# Nanobody substitutions against a BPSL0067 family protein

The nanobody in this review covered a surface made mostly of loops on a bacterial BPSL0067 family protein, a patch that mixed charged, polar and hydrophobic side chains. All structures and binding outcomes here were computed, with no affinity measurements behind them.

Target sequence: MPGPYVISDLSLLTTLPGKDAVVPASDQGYGVQCVGLVKYYSSCGATAVWKEGDLVGESPGLARGTAIATFDDTGKYRSAASGNHACFFISFMPSNTGITVLEQHVWPDPNKIQTRNIIYRGGRGDPSNDANAYSVIL

Starting nanobody: QVQLVQSGGGLVQAGGSLRLSCAASVRLSSFVLVGWYRQAPGKQRELVADIAIDGDTDYADSGKGRFTISRDNAKNTVYLQMNRLKPEDTAVYYCHALLPGFRGPEAWGQGTQVTVSS

Structure prediction before any mutation:
Amino acid sequence: MPGPYVISDLSLLTTLPGKDAVVPASDQGYGVQCVGLVKYYSSCGATAVWKEGDLVGESPGLARGTAIATFDDTGKYRSAASGNHACFFISFMPSNTGITVLEQHVWPDPNKIQTRNIIYRGGRGDPSNDANAYSVIL
Amino acid sequence: QVQLVQSGGGLVQAGGSLRLSCAASVRLSSFVLVGWYRQAPGKQRELVADIAIDGDTDYADSGKGRFTISRDNAKNTVYLQMNRLKPEDTAVYYCHALLPGFRGPEAWGQGTQVTVSS
């Protein structure tokens, strides 16, 4: 089914932080990956079929629990490229400084599910650390 | 309107040190990023170092281990300490700040010449 995709149960946004990272059946043999969280807890399917949707920063009404990712210049998610990340959107940060997300496979605790605040960096640095770089997964 | 006023810089011999200062007209907590870029003659402007509102720092490889960015929130001032300077560090150094928002405004300082002689 085409996107957008939403976390299967909104309560997971508050109950999953601190739990062990998940590996969906489709990722057998690859171990924990950031995309595994959104694939396990939503219907977004394989990264090869993902399409870039609206920019998160231009979507002030974005629903809690929406699956989002960084995409390359062609609108594709490239697992081998640096700067790739996928997560669930939770909320916009106060004072319009960025977004809060639910994620996994991020240092210092890559085997845990956690929340992170990602600020708008205006295209500077690694896209995974820049709220400007995130779009809805369709 | 945000203003960034730079001081420091000048002529120094190779191996020497300089500290650049950048005083902001607003509290530093108003910026999501603040730091320095530099531009040598005939080259593109490049990042030197920045510090994010959450304290995260980023350094270009060319100055890593020699340069340290820091801030003094009480003085609304950001510093770049440059040690073990090389002739290749010769450039105009610009303070830069990014304000909040998806399309946050930017502010630039006036530029400070740093010249490293052999």

Numbering is sequential along each chain, not by an antibody scheme. Each round made substitutions in the incumbent, the best design up to that point, and was compared with it.

## Round 1: L98Y, G101F and F102L

Together, L98Y, G101F and F102L severely impaired predicted binding. In the binder's CDR3, L98 had rested against target R121, and G101 had formed a backbone-to-backbone hydrogen bond with target N96. F102 had lain among target L55, G57, E58, Y120 and N132, hydrogen-bonding to N132 through backbone. The variant had no reliable pose to show which change mattered, and the starting design remained the incumbent.

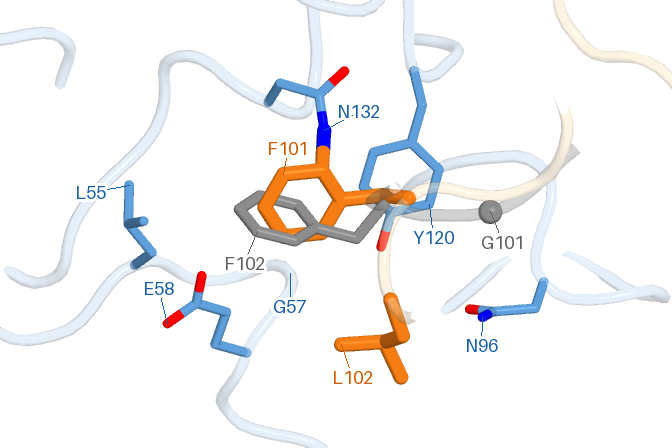
F102L and G101F near target L55, G57, E58, N96, Y120 and N132, with old side chains gray, new ones orange and target residues blue. Dashes in these pictures mark polar contacts in a single prediction; the description keeps to bonds found in a majority of the models.

## Round 2: H96W and P100N

The predicted binding outcome for H96W with P100N was a gain. In CDR3, tryptophan replaced histidine's hydrogen bond to target R124 with packing, perhaps because a broad aromatic ring suits arginine's flat, charged end. N100 only grazed target S95, N96 and T97, whereas proline had leaned on T97. Both substitutions were carried forward, their contributions unresolved.

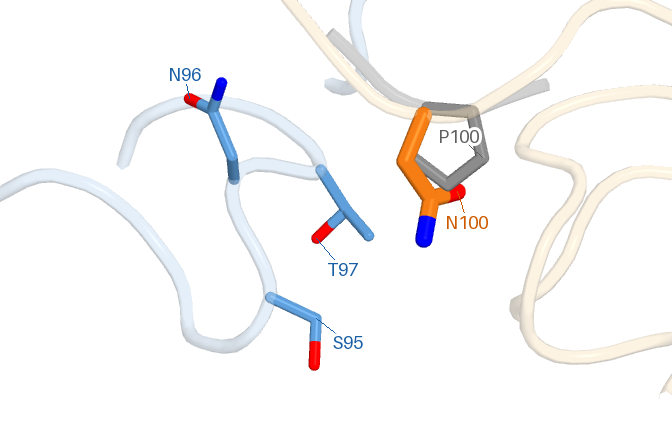
P100N beside target S95, N96 and T97.

## Round 3: I53L and R103K

Against the incumbent, I53L with R103K likely lost on binding. CDR2 residue 53 shifted from target I119 to T97, while K103 in CDR3 kept the salt bridge to target E58. Binder N100 gained contact with T97, but binder D56 lost its salt bridge to target R121, and F102 its backbone hydrogen bond. Those indirect losses may explain the result. Neither substitution was kept.

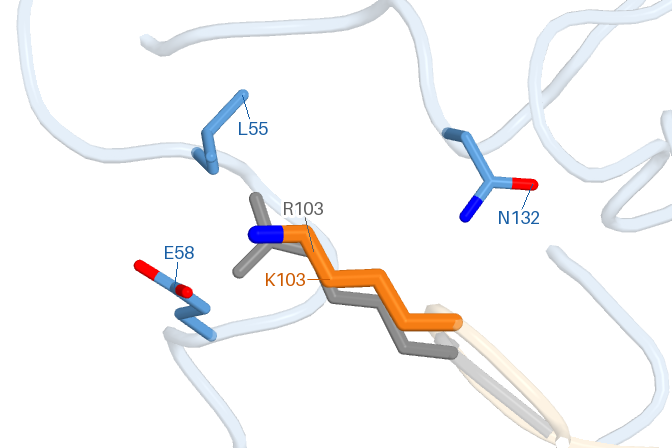
R103K with target L55, E58 and N132.

## Round 4: D50S and F102W

The variant carrying D50S and F102W was predicted to be a much weaker binder, and was dropped. D50 in CDR2 had only brushed target R121, while F102 had been closely surrounded by the target. Tryptophan may have been too large for that site, although no dependable pose emerged to confirm it.

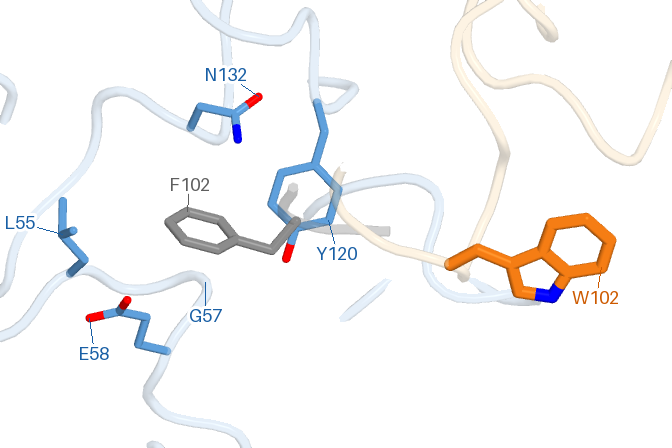
F102W, with the variant laid onto the earlier pose, among target L55, G57, E58, Y120 and N132.

## Round 5: L98I and G101L

Once L98I and G101L were made, the modelled interaction was badly undermined. The complex could not be placed with confidence, even with F102 retained. Isoleucine's branching may have disturbed the contact with target R121, or the loop may have needed glycine's backbone freedom to meet target N96. The incumbent stood.

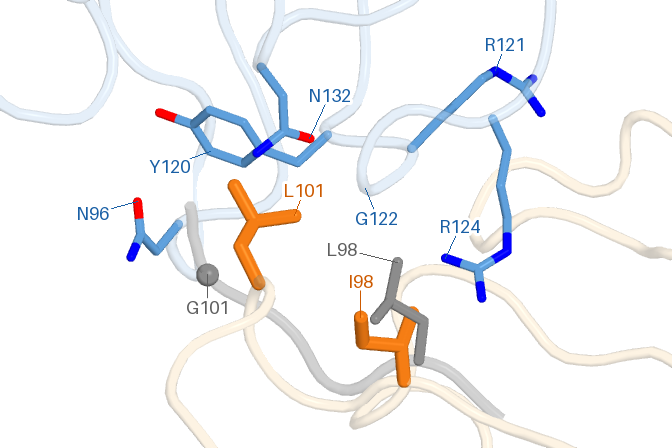
G101L and L98I, with the variant laid onto the earlier pose, near target N96, Y120, R121, G122, R124 and N132.

## Round 6: F31I, V32N and W96H

The combination of F31I, V32N and W96H improved predicted binding. In CDR1, N32 kept valine's contact with target T97 and added hydrogen bonds to the backbone of target T97 and Y120, a plausible source of the gain. The restored H96 both hydrogen-bonded to and lay against target R124. Neither residue at position 31 touched the target consistently. All three substitutions entered the incumbent.

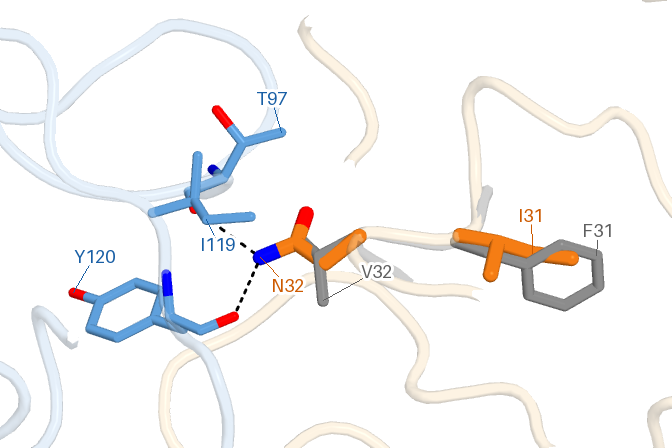
V32N and F31I with target T97, I119 and Y120.

## Round 7: D54S and F102L

For D54S with F102L, the computed binding outcome was a large loss, with no trustworthy pose. D54 in CDR2 had scarcely reached target I119, so suspicion fell mainly on position 102, where leucine offered less surface than the aromatic ring. The pair was discarded.

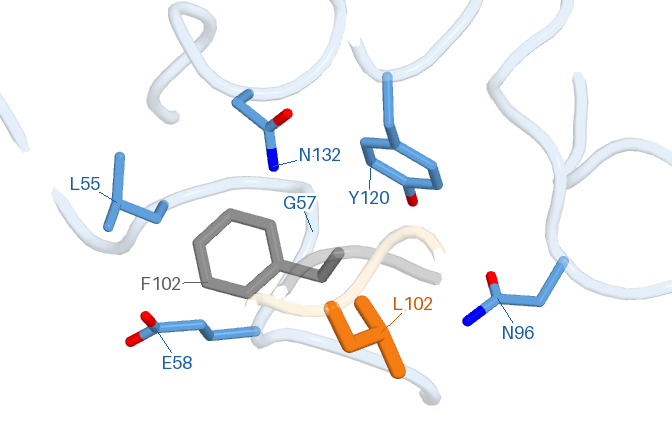
F102L among target L55, G57, E58, N96, Y120 and N132.

## Round 8: N32D and I53M

N32D with I53M likely lost to the incumbent on binding by a wide margin, and was not kept. Aspartate resembles asparagine in shape but lacks the amide that can donate hydrogen bonds to backbone carbonyls. Flexible methionine also replaced an isoleucine seated against target T97 and I119. Without a credible pose, either could have been responsible.

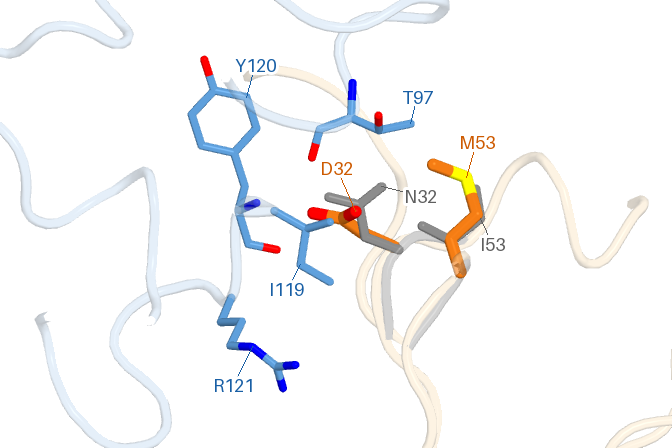
N32D and I53M, with the variant laid onto the earlier pose, near target T97, I119, Y120 and R121.

## Round 9: D54E and R103Y

With D54E and R103Y, the nanobody was predicted to bind about as well as the incumbent. Y103 gave up the salt bridge to target E58 and found no lasting partner, while E54 grazed target W107 instead of I119. The pose had changed, so the tie said little about the original interface. The incumbent stayed.

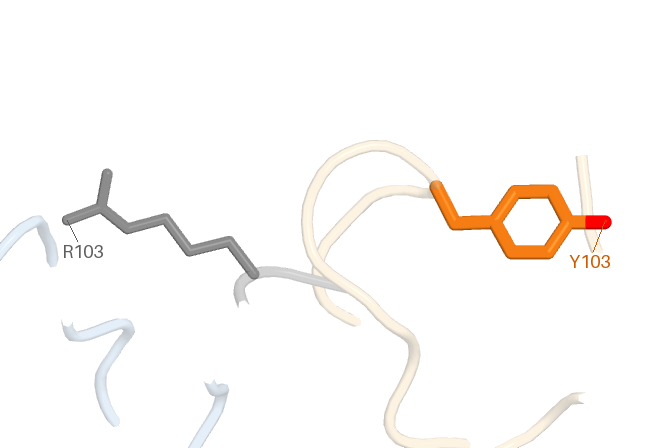
R103Y, with the old binder laid onto the new pose and no target residue close enough to draw.

## Round 10: N32V and I53V

After N32V and I53V, the predicted interaction was greatly weakened. V32 sat against target I119, but its side chain could not make asparagine's hydrogen bonds. The shorter V53 hardly reached I119, and binder H96 lost its packing against target R124. Hydrophobic contact at 32 apparently did not cover these losses, and both substitutions were rejected.

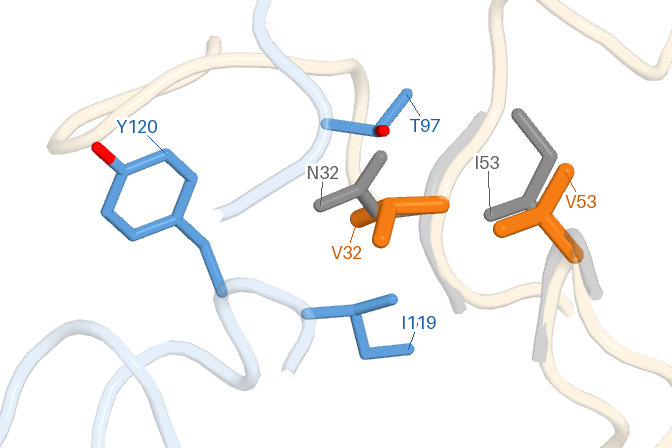
N32V and I53V with target T97, I119 and Y120.

## Round 11: V34M and N100P

Pairing V34M with N100P improved modelled binding. Proline restored firm contact with target T97 and may have stiffened CDR3. Position 34 in CDR1 had no persistent target contact before or after, so any effect there was presumably indirect. Both substitutions were carried forward. Since the gains in rounds 2 and 11 involved opposite changes at 100, proline's own contribution remained uncertain.

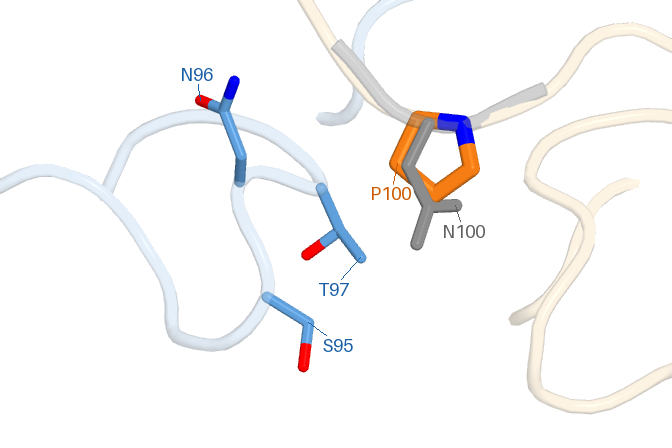
N100P beside target S95, N96 and T97.

## Round 12: I53P, D54S and P100H

The predicted outcome for I53P, D54S and P100H was a heavy loss of binding. In CDR2, position 53 lost target I119, and position 54 its slight touch on target R121. H100 still met target T97, and binder D50 gained a salt bridge to R121. Moving proline out of one loop and into another may have altered both shapes. The incumbent was unchanged.

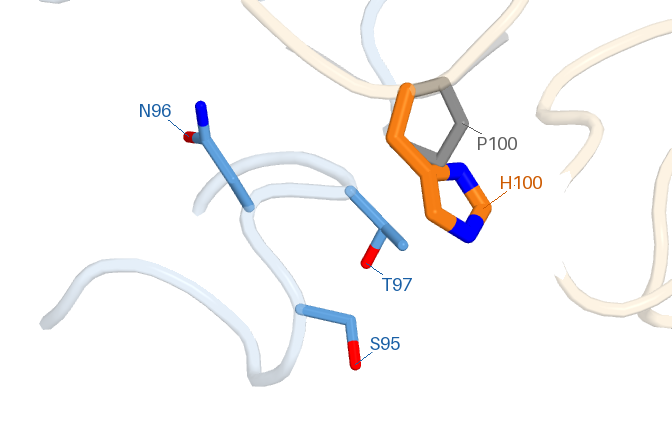
P100H beside target S95, N96 and T97.

## Round 13: G101R and F102L

Against the incumbent, G101R with F102L likely lost badly on binding, and was set aside. No convincing pose was found. As in round 1, a bulky side chain replaced the glycine that had met target N96 while the neighbouring ring was removed, so the two effects could not be separated.

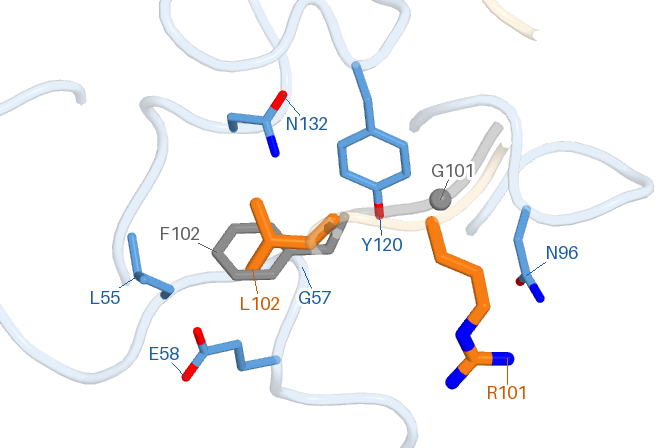
F102L and G101R near target L55, G57, E58, N96, Y120 and N132.

## Round 14: N32V and E106Q

The N32V and E106Q variant was a far weaker binder in the predictions. V32 lost the hydrogen bonds to the target backbone and only skimmed target I119 and Y120. In CDR3, neutral Q106 lost glutamate's salt bridge to target R124. Binder D50 formed one with R124 instead, apparently without compensating. Neither substitution was retained.

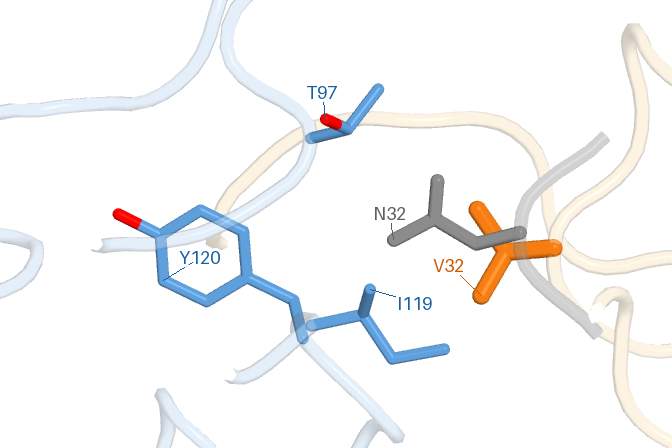
N32V with target T97, I119 and Y120.

## Round 15: F102K and R103K

With F102K and R103K in place, the computed interaction was severely undermined, and the incumbent held. K102 kept the backbone hydrogen bond to target N132, lay along G57, E58 and Y120, and took over the E58 salt bridge as K103 slipped away. It no longer packed against target L55 or N132, however, suggesting that charge was a poor replacement for the ring's bulk.

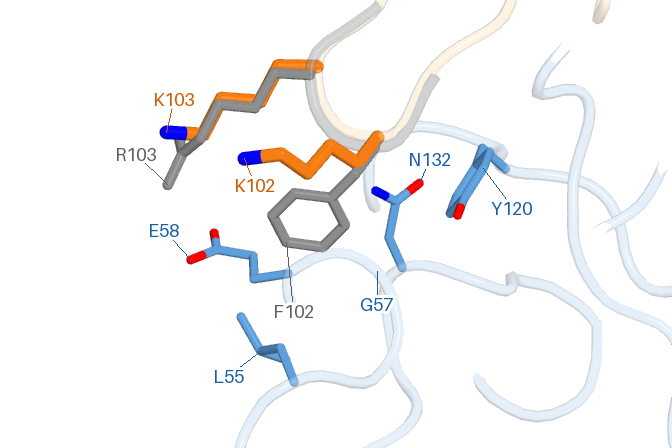
F102K and R103K among target L55, G57, E58, Y120 and N132.

## Round 16: D56Q and R103N

D56Q with R103N left predicted binding about the same. In CDR2, Q56 exchanged the salt bridge to target R121 for a hydrogen bond, while N103 lost target E58 altogether. Neither charge pair seemed essential, perhaps because exposed salt bridges compete with water. The substitutions were not adopted.

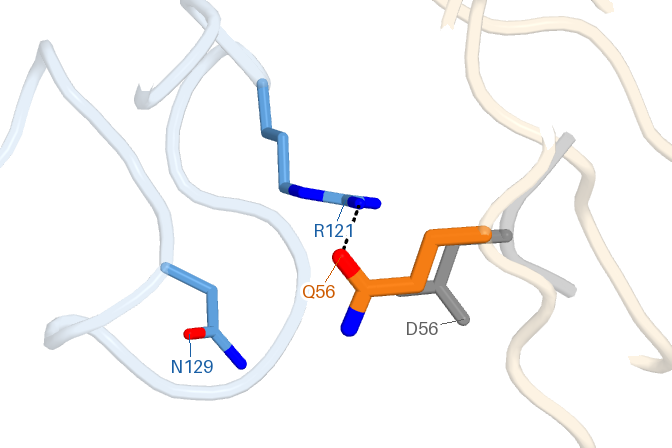
D56Q with target R121 and N129.

## What the predictions favor

The best design came from round 11. It differed from the start by F31I, V32N and V34M, had a confidently modelled interface and was predicted to bind far better.

Final nanobody: QVQLVQSGGGLVQAGGSLRLSCAASVRLSSINLMGWYRQAPGKQRELVADIAIDGDTDYADSGKGRFTISRDNAKNTVYLQMNRLKPEDTAVYYCHALLPGFRGPEAWGQGTQVTVSS

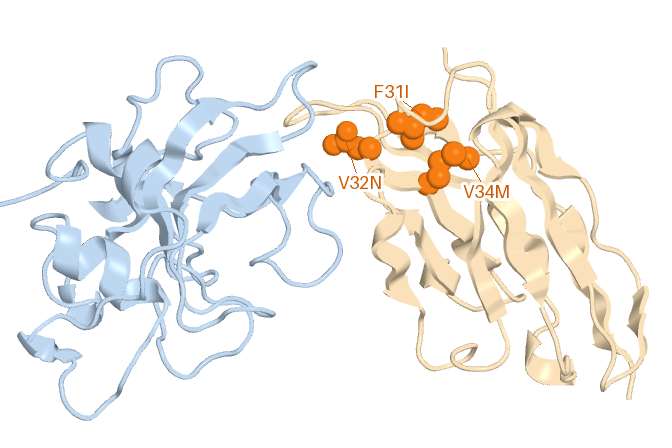
The final complex, with the target pale blue, the binder pale orange and side chains that differ from the start as orange spheres.

No substitution was tested alone, so these preferences are inferences. The predictions favor phenylalanine at binder position 102, against target L55, G57, E58, Y120 and N132, with glycine at 101 meeting the N96 backbone. They favor a neutral amide at binder 32 for the backbone of target T97 and Y120, and isoleucine at 53 against target I119.

Binder L98 against target R121 and P100 against T97 are reasonable to keep. Target R124 was held by binder H96, E106 and framework Y37, although tryptophan was tolerated at 96. The charges at binder 56 and 103 looked more negotiable.

The changes to avoid are those that accompanied large predicted losses: leucine, tryptophan or lysine at 102, bulky side chains at 101, aspartate or a return to valine at 32, methionine, valine or proline at 53, and removal of the charge at 106.